# A nanobody against a bacterial toxin-antitoxin repressor

The target was a cytotoxic translational repressor from an alphaproteobacterial toxin-antitoxin system, and the binder was a 116-residue nanobody.

Target sequence: MHTVIETPAYLASAKDENVTEEERNEIVSFLASNPDAGDIMAGTGGARKLRFGGRGKGKSGGYRIITFYADEDIPVFLLDIYRKDTQANLSKAERNELRKILTALPQAWRESVSKQVKKLRSRK

Starting nanobody: QVQLVESGGGLVQPRGSLRLSCAASGFTALIKYASWYRQAPGKEREMVSTINLKKGTTNYSDSVKGRFTISRDNAKNTVYLHMNSLKPEDTAVYYCNAAYGLWDPWGQGTQVTVSS

Predicted starting complex, target first:
């Protein structure tokens, strides 16, 4: 079981999309047990897109969740969430910026564990 | 990294108007949401308005609906808060915030004072 962190961007998107607390808990529980779920997004430095059926049985509709999982000692980061067909694919500029952030993230996490992680919401 | 700088605060008479600006620099392509918050002396910081920078959709607290408008100029990487019909209870430090990656950057704030 892995630590899952809901980032500020993810929480803002979850609020905007009216993702319920129950749905957020389901997503966190799933990724804690399945940290490498979803498909690698090219050019992002390792972000994944996960299809998640947030309304239960049937799995039609639901959410797309952008995640990052680099290594066993690094939490799974939830980067964004949106409903199916409501958000365009990332632009080249967005992918380039994401690549720069995610490439640096494992080292930044290891260095900052004792200081600035209080800004990130953490769920186990 | 993203840095946010607020400007446009000042002293204004009741029923007056002000426009606040929040200029962003750094990795701005990933910013999806920008928000204005305010904090009056002795009170907790409260949300005023939020804009989705990709869709253009907006949200307002009940206390400012109909009086305040949030807007954006993507070419300038700037978000505005147009404040009309100002009241003494709008007196506060106004902060800009963005949801960006792992971080939740805040500006240093700009003071708005509505004289009585």

The starting design sat with CDR1 against the target helix carrying Glu94, Glu97 and Ile101, and reached across to Ser13 and Asp16 on another helix. CDR2 offered polar side chains to the target's Asp16, Glu17 and Glu94, while CDR3 lay over its Pro8, Phe77 and Leu105. Residues are numbered sequentially along each chain, not by an antibody scheme.

All structures and changes in binding were computed, and none was measured in the laboratory. Each candidate was made from, and compared with, the best design so far, called the parent.

## The acidic patches and neighboring loops

The first candidate changed the binder's Thr28 to Asp, Asn52 to Gly and Lys55 to Leu. The old residues had made, respectively, a backbone hydrogen bond to target Glu97, a hydrogen bond to Asp16 and a salt bridge with Glu17. Together the substitutions made predicted binding much weaker, and the model could no longer place the binder reliably. Removing two partners of acidic residues while adding a negative charge probably suited this surface poorly.

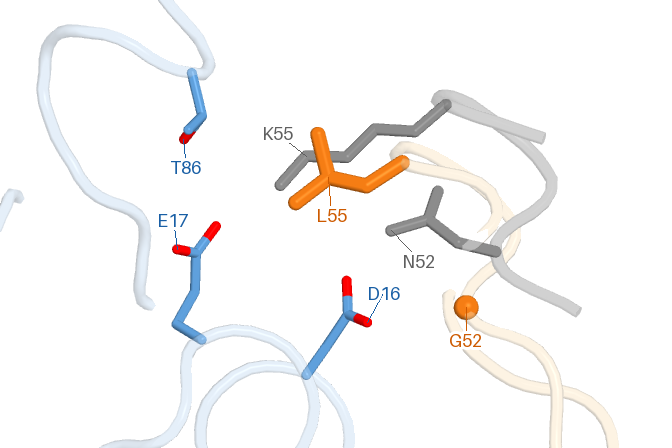
Lys55 to Leu and Asn52 to Gly near target Asp16, Glu17 and Thr86, with old side chains gray, new ones orange and target residues blue. Throughout, dashed lines are the polar contacts of just the one model drawn; the text follows the consensus of the predictions, so the two can differ.

In CDR3, Gly101, whose backbone hydrogen-bonded to target Thr7, was changed to Tyr. The likely result was no change in binding, and the parent was kept. Tyr101 retained that bond, added one between its backbone and that of target Ala9, and packed against Leu79 and Leu98. Binder Thr28 lost its bond to target Glu97, which may have offset these gains.

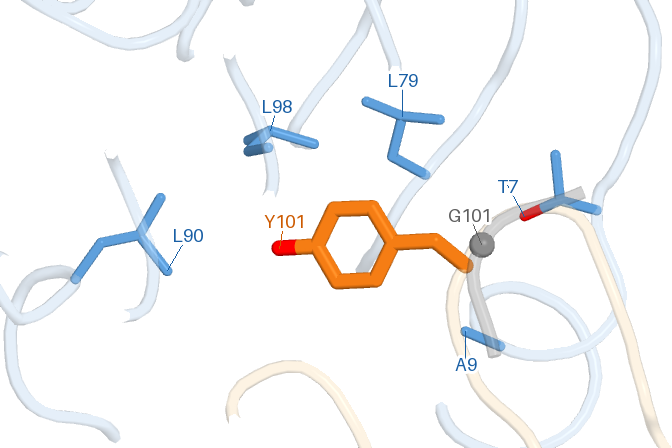
Gly101 to Tyr beside target Thr7, Ala9, Leu79 and Leu98.

Ala29 in CDR1 rested against target Ala93, Glu94 and Glu97, with a backbone hydrogen bond to the last. The Ala29 to Asn variant was predicted to be about as able to bind as the parent, which stayed. The amide added a hydrogen bond to target Glu97, but the Ala93 contact and binder Thr28's bond disappeared, suggesting an even trade.

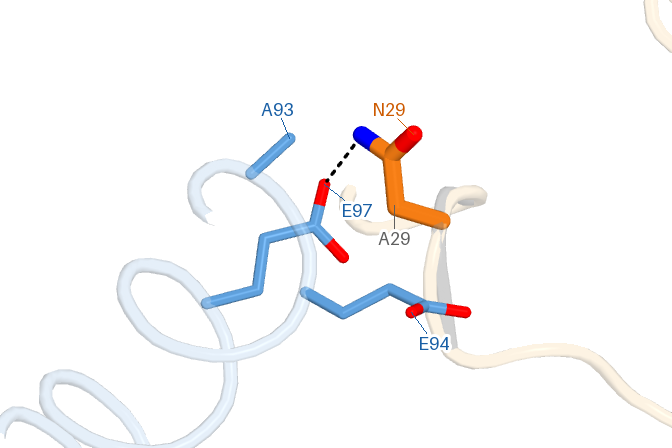
Ala29 to Asn against target Ala93, Glu94 and Glu97.

## CDR3 and the nonpolar surface

Ala29 to Asn was then combined with Ala99 to Leu and Leu102 to Phe. Binder Ala99 had only grazed target Pro8, Ala9 and Ala12, while Leu102 lay against Phe77 and Leu105. Predicted affinity was gained, and this candidate became the parent.

Leu99 packed on target Pro8 and Ala9, Phe102 on Ile5, Thr7 and Phe77, and Asn29 again bonded to Glu97. The backbones of binder Gly101 and target Ala9 formed a hydrogen bond, although binder Thr28 and Asp104 lost contacts. Since Asn29 alone had been neutral, fuller nonpolar packing by CDR3 was a plausible explanation, but neither CDR3 substitution was isolated.

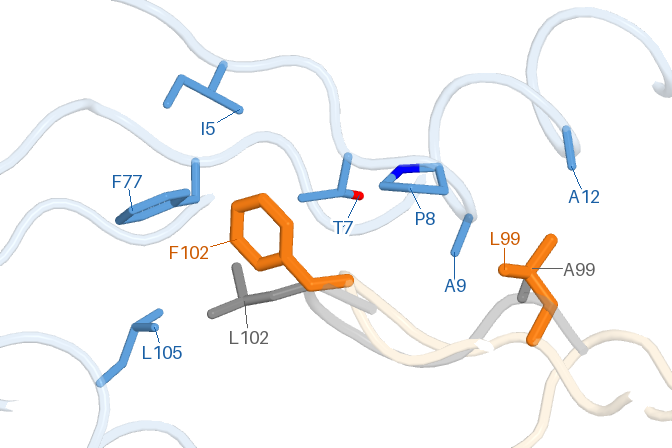
Leu102 to Phe and Ala99 to Leu among target Ile5, Thr7, Pro8, Ala9 and Phe77.

The next candidate changed Gly26 to Val, Leu99 to Thr and Tyr100 to Trp. Gly26 had brushed target Glu97, Leu99 covered Pro8 and Ala9, and Tyr100 leaned on Ile101. The combination made modelled binding far weaker and was discarded. Thr99 kept both contacts, but Val26 had no stable partner and Trp100 only skimmed target Ala9. Binder Phe27 also left target Lys100 and Ile101, so the added bulk may have unseated both loops from that helix.

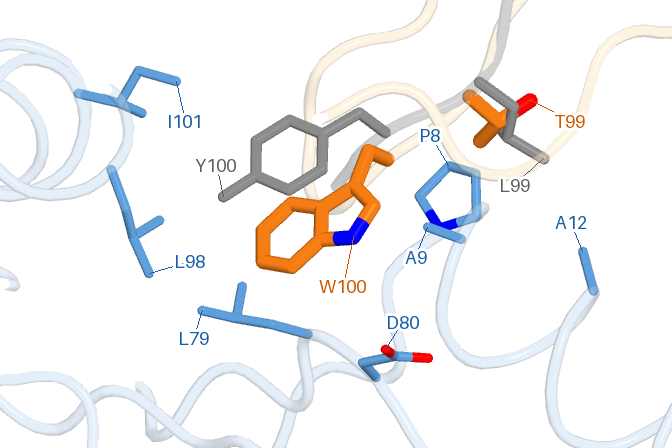
Leu99 to Thr and Tyr100 to Trp near target Pro8, Ala9 and Ile101.

## The aromatic residues and Lys32

Phe27 to Pro, Tyr33 to Ser and Phe102 to Tyr altered three of the binder's rings. Phe27 had covered target Glu97, Lys100 and Ile101, and Phe102 had covered Ile5, Thr7 and Phe77. Tyr33 lay along Ala12, Ser13 and Asp16, hydrogen-bonding to the aspartate. Much worse binding was the predicted result. Pro27 reached only target Glu97, Ser33 held nothing consistently, and Tyr102 shifted toward Leu79, Ile101 and Leu105. Binder Lys32 also lost two hydrogen bonds, suggesting that the smaller side chains left CDR1 poorly supported.

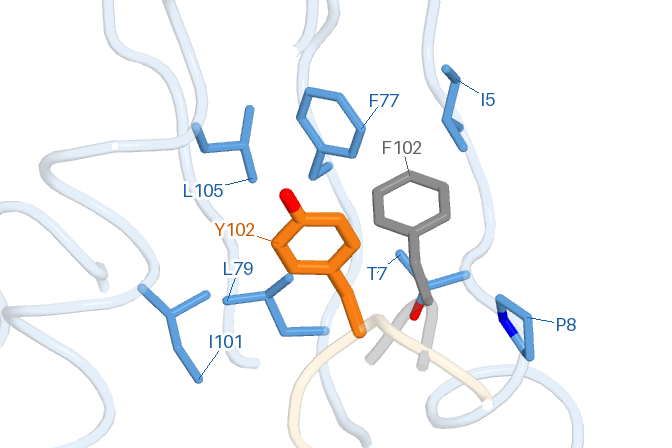
Phe102 to Tyr among target Thr7, Phe77, Leu79, Ile101 and Leu105.

Binder Lys32 formed a salt bridge with target Asp80 and hydrogen bonds to Ser13 and Gln87. Lys32 to Gln was tried with Lys55 to Tyr, at the Glu17 bridge, and Phe102 to Thr, over target Phe77. This variant was expected to be far less able to bind. Gln32 made only a hydrogen bond to target Asp80, Tyr55 turned to Thr86, and Thr102 touched Thr7 and Phe77. The loss of two salt bridges probably contributed, as may the loss of the backbone bond to target Ala9.

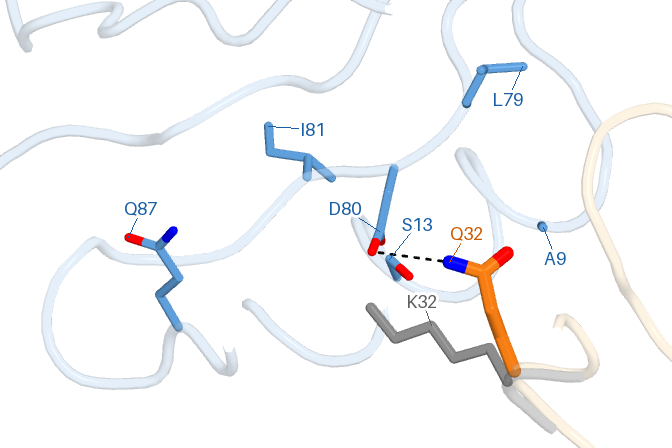
Lys32 to Gln near target Ser13, Asp80 and Gln87.

Another candidate changed Lys32 to Tyr, Tyr100 to Val and Phe102 to Val, at the contacts with target Asp80, Ile101 and Phe77 respectively. Predicted affinity was lost, and the parent stayed. Tyr32 bonded to target Glu94 instead, while binder Lys54 lost its salt bridge to that residue. Val100 made no lasting contact, Val102 touched target Thr7, Phe77 and Leu105, and the backbone bond to Ala9 disappeared. Poorer charge pairing and smaller side chains could both have mattered.

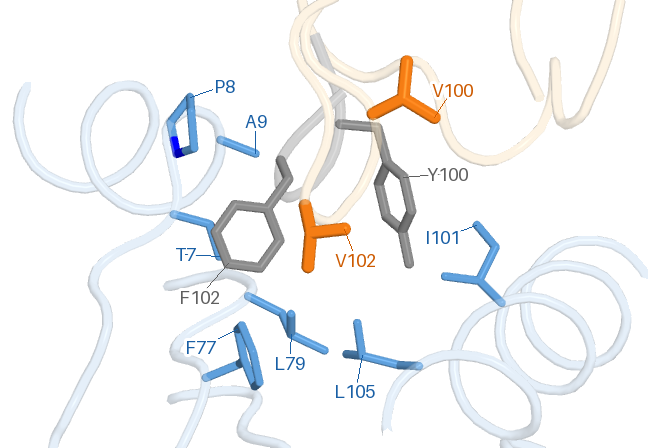
Phe102 to Val and Tyr100 to Val near target Thr7, Phe77, Ile101 and Leu105.

Tyr33 to Val, made alone, replaced the ring that lay along target Ala12, Ser13 and Asp16. It made predicted binding much weaker. Val33 found no steady partner, and binder Lys32 and Lys54 both lost contact with target Gln87. Valine is short and lacks a hydroxyl, so it presumably could neither cover the helix nor help hold neighboring residues in position.

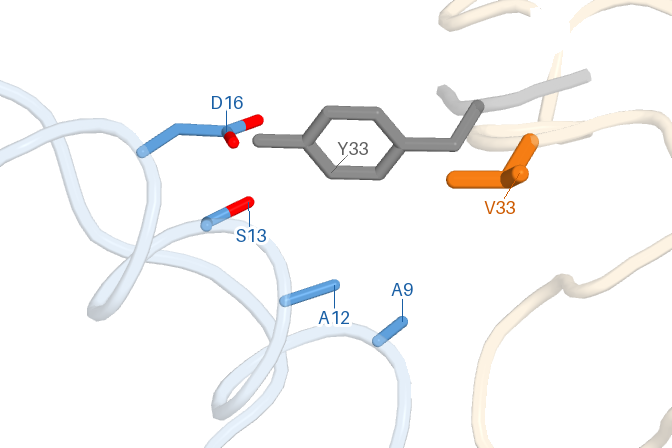
Tyr33 to Val facing target Ala12, Ser13 and Asp16.

Tyr100 to Phe, Gly101 to His and Phe102 to Tyr changed three consecutive CDR3 residues. These had provided packing on target Ile101, the backbone bond to Ala9, and packing on Ile5, Thr7 and Phe77. The prediction was far worse binding. Phe100 kept its contact, but His101 lost the backbone bond and made only glancing contacts, Tyr102 held just target Leu105, and binder Trp103 left target Ile101. The more polar rings may have fitted this largely nonpolar surface badly.

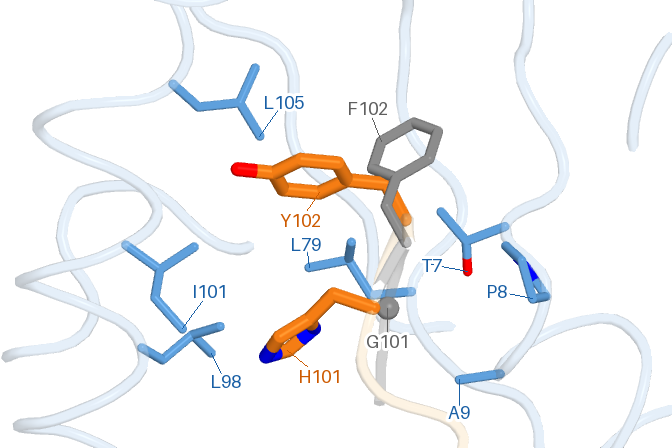
Phe102 to Tyr and Gly101 to His near target Thr7, Ala9, Ile101 and Leu105.

Phe27 to Trp, Tyr33 to His and Tyr100 to Phe exchanged one ring for another at each site. Phe27 and Tyr100 had shared target Ile101, while Tyr33 bonded to Asp16. The variant was computed to be much less able to bind. His33 preserved that bond, and Phe100 extended its packing to target Leu79 and Leu98. However, Trp27 had no stable contact and binder Asn29 lost its hold on target Glu97. Displacement of this stretch of CDR1 probably outweighed the gains elsewhere.

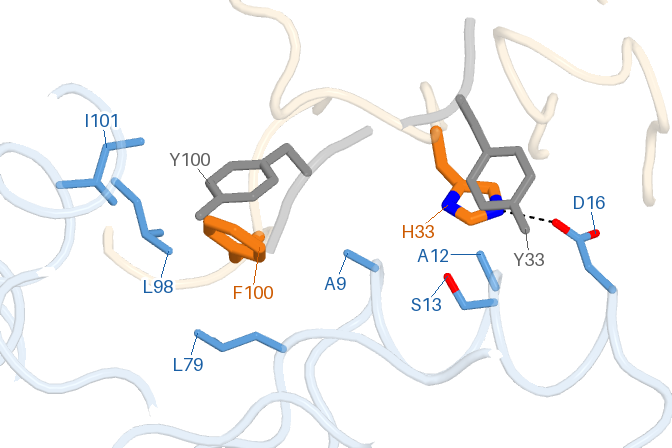
Tyr33 to His and Tyr100 to Phe near target Ser13, Asp16, Leu79, Leu98 and Ile101.

## Position 101 and the charged contacts

Gly101 to Tyr was tried again, now in the parent carrying Asn29, Leu99 and Phe102, where the glycine's backbone bonded to target Ala9. Predicted affinity was gained, and this candidate became the parent. Tyr101 kept the bond and packed on target Leu79 and Leu98, with no losses elsewhere. It had reached the same leucines when it was neutral, so its benefit apparently depended on the surrounding residues, perhaps because they had already positioned the loop.

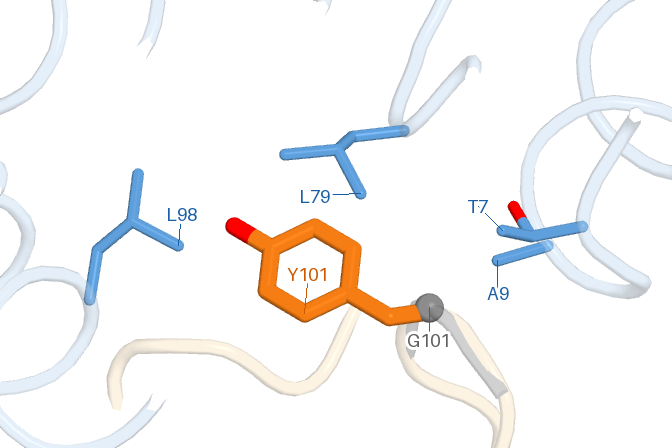
Gly101 to Tyr near target Ala9, Leu79 and Leu98.

Lys32 to Arg and Lys55 to Arg, at the salt bridges to target Asp80 and Glu17, were combined with Tyr100 to Val. In this parent, Tyr100 only brushed target Ala9 and Ile101. The set made modelled binding weaker. Both bridges survived and Arg32 added one to target Glu94, but its hydrogen bonds to Ser13 and Gln87 were absent. Val100 had no steady contact, and the bonds from binder Asn52 to target Asp16 and binder Tyr101 to target Ala9 vanished. Conserving charge was apparently not enough to conserve the fit.

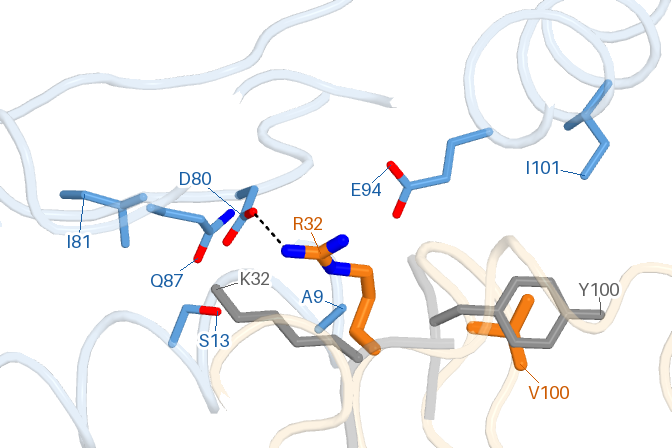
Lys32 to Arg and Tyr100 to Val near target Ser13, Asp80, Gln87, Glu94 and Ile101.

Lys55 to Arg was then made alone, at the bridge to target Glu17. Binding was likely unchanged, and the parent was retained. Arg55 kept the bridge and touched target Thr86. Either positive side chain seemed adequate here, which pointed to Arg32 or Val100 as the source of the preceding loss.

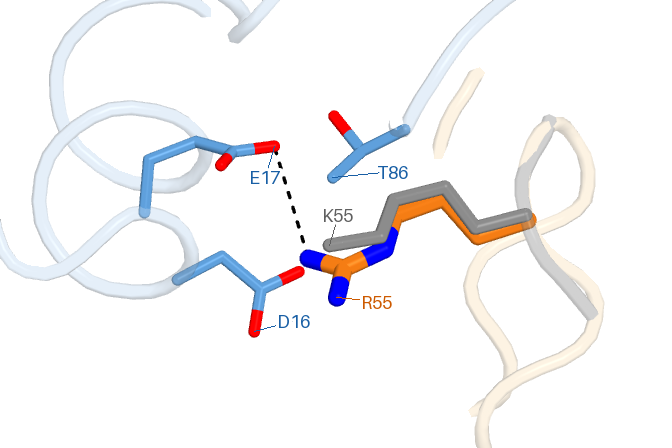
Lys55 to Arg beside target Glu17 and Thr86.

## The CDR1 and CDR3 contact surfaces

Asn29 to Lys, Lys32 to Arg and Tyr33 to Leu changed the residues bonded to target Glu97, Asp80 and Asp16 respectively. The variant was predicted to be far less able to bind. Lys29 kept its packing and backbone bond but lacked the side-chain bond to target Glu97. Arg32 held Asp80 and Ser13 but not Gln87, and Leu33 made no persistent contact. The vacated Tyr33 site was a likely contributor, given the result with valine.

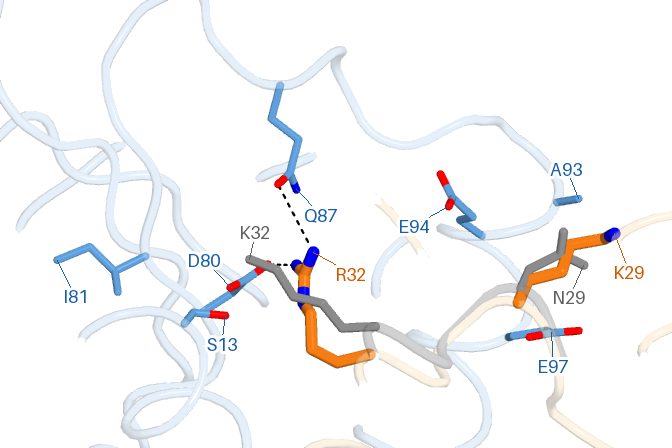
Asn29 to Lys and Lys32 to Arg near target Ser13, Asp80, Gln87 and Glu97.

Leu99 to Tyr enlarged the binder residue resting on target Pro8 and Ala9. As a result, much predicted affinity was lost. Tyr99 kept both contacts and added target Ala12, and neighboring CDR3 residues gained contacts too, while binder Leu30 left target Ile101. The contacts did not explain so large a loss, though the ring may have been too bulky for the site.

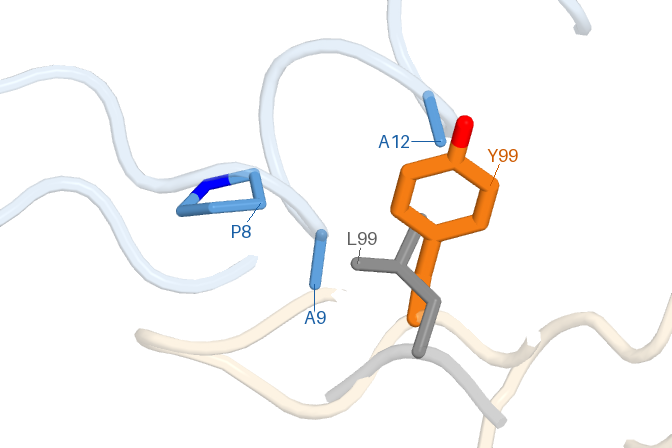
Leu99 to Tyr against target Pro8, Ala9 and Ala12.

Phe102 to Val shortened a binder side chain that now lay across target Thr7, Phe77 and Leu105. The substitution made predicted binding weaker, and the parent stood. Val102 kept the first two contacts, while binder Trp103 picked up target Leu105. Valine probably filled this nonpolar patch less completely than the ring had.

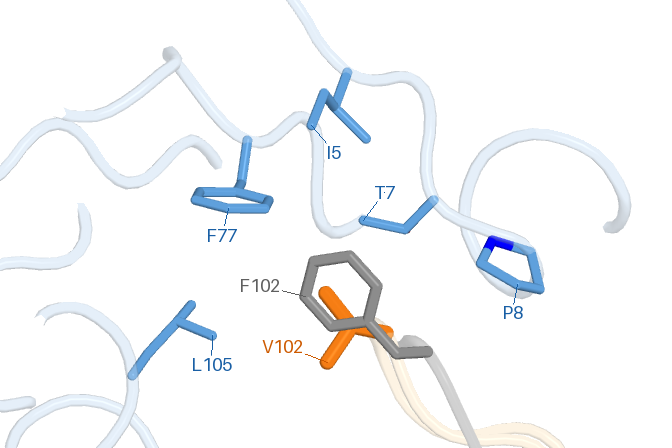
Phe102 to Val near target Thr7, Phe77 and Leu105.

## What the target favors

The best design carried Ala29 to Asn, Ala99 to Leu, Gly101 to Tyr and Leu102 to Phe. It had a confidently modelled interface and was predicted to bind far better than the starting nanobody.

Best design: QVQLVESGGGLVQPRGSLRLSCAASGFTNLIKYASWYRQAPGKEREMVSTINLKKGTTNYSDSVKGRFTISRDNAKNTVYLHMNSLKPEDTAVYYCNALYYFWDPWGQGTQVTVSS

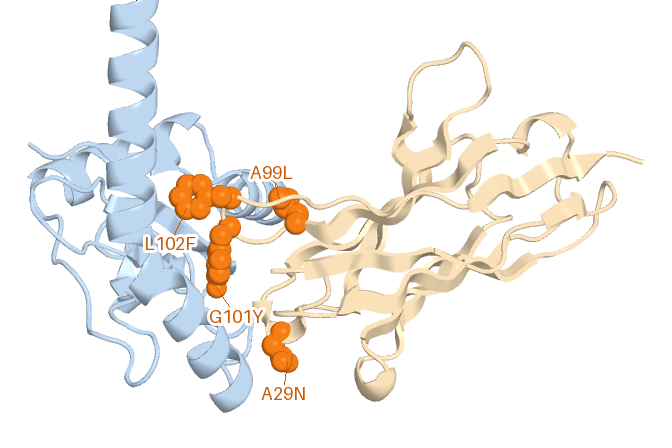
The final complex, with the target pale blue, the binder pale orange and side chains that differ from the start as orange spheres.

The predictions favored a nonpolar CDR3 surface. Binder Leu99 covered target Pro8 and Ala9, Tyr101 reached Leu79 and Leu98 while its backbone bonded to Ala9, and Phe102 spanned Thr7, Phe77 and Leu105. Tyr101 helped only in the design that already carried Asn29, Leu99 and Phe102.

In CDR1, the predictions favored Tyr33 against target Ser13 and Asp16, and were consistent with keeping Phe27, Asn29 and Leu30 along the Glu97 helix. The acidic sites appeared to suit positive or hydrogen-bonding partners: binder Lys32 for target Asp80, Asn52 for Asp16, Lys54 for Glu94, and Lys or Arg at 55 for Glu17.

The clearest substitutions to avoid, each tested alone, were valine at binder position 33 or 102 and tyrosine at 99. Every candidate that replaced Phe27, Lys32 or Tyr100 also fared worse, though always alongside other substitutions. Overall, the predictions favored filling the nonpolar patches with side chains of matching size while preserving the polar bonds around them.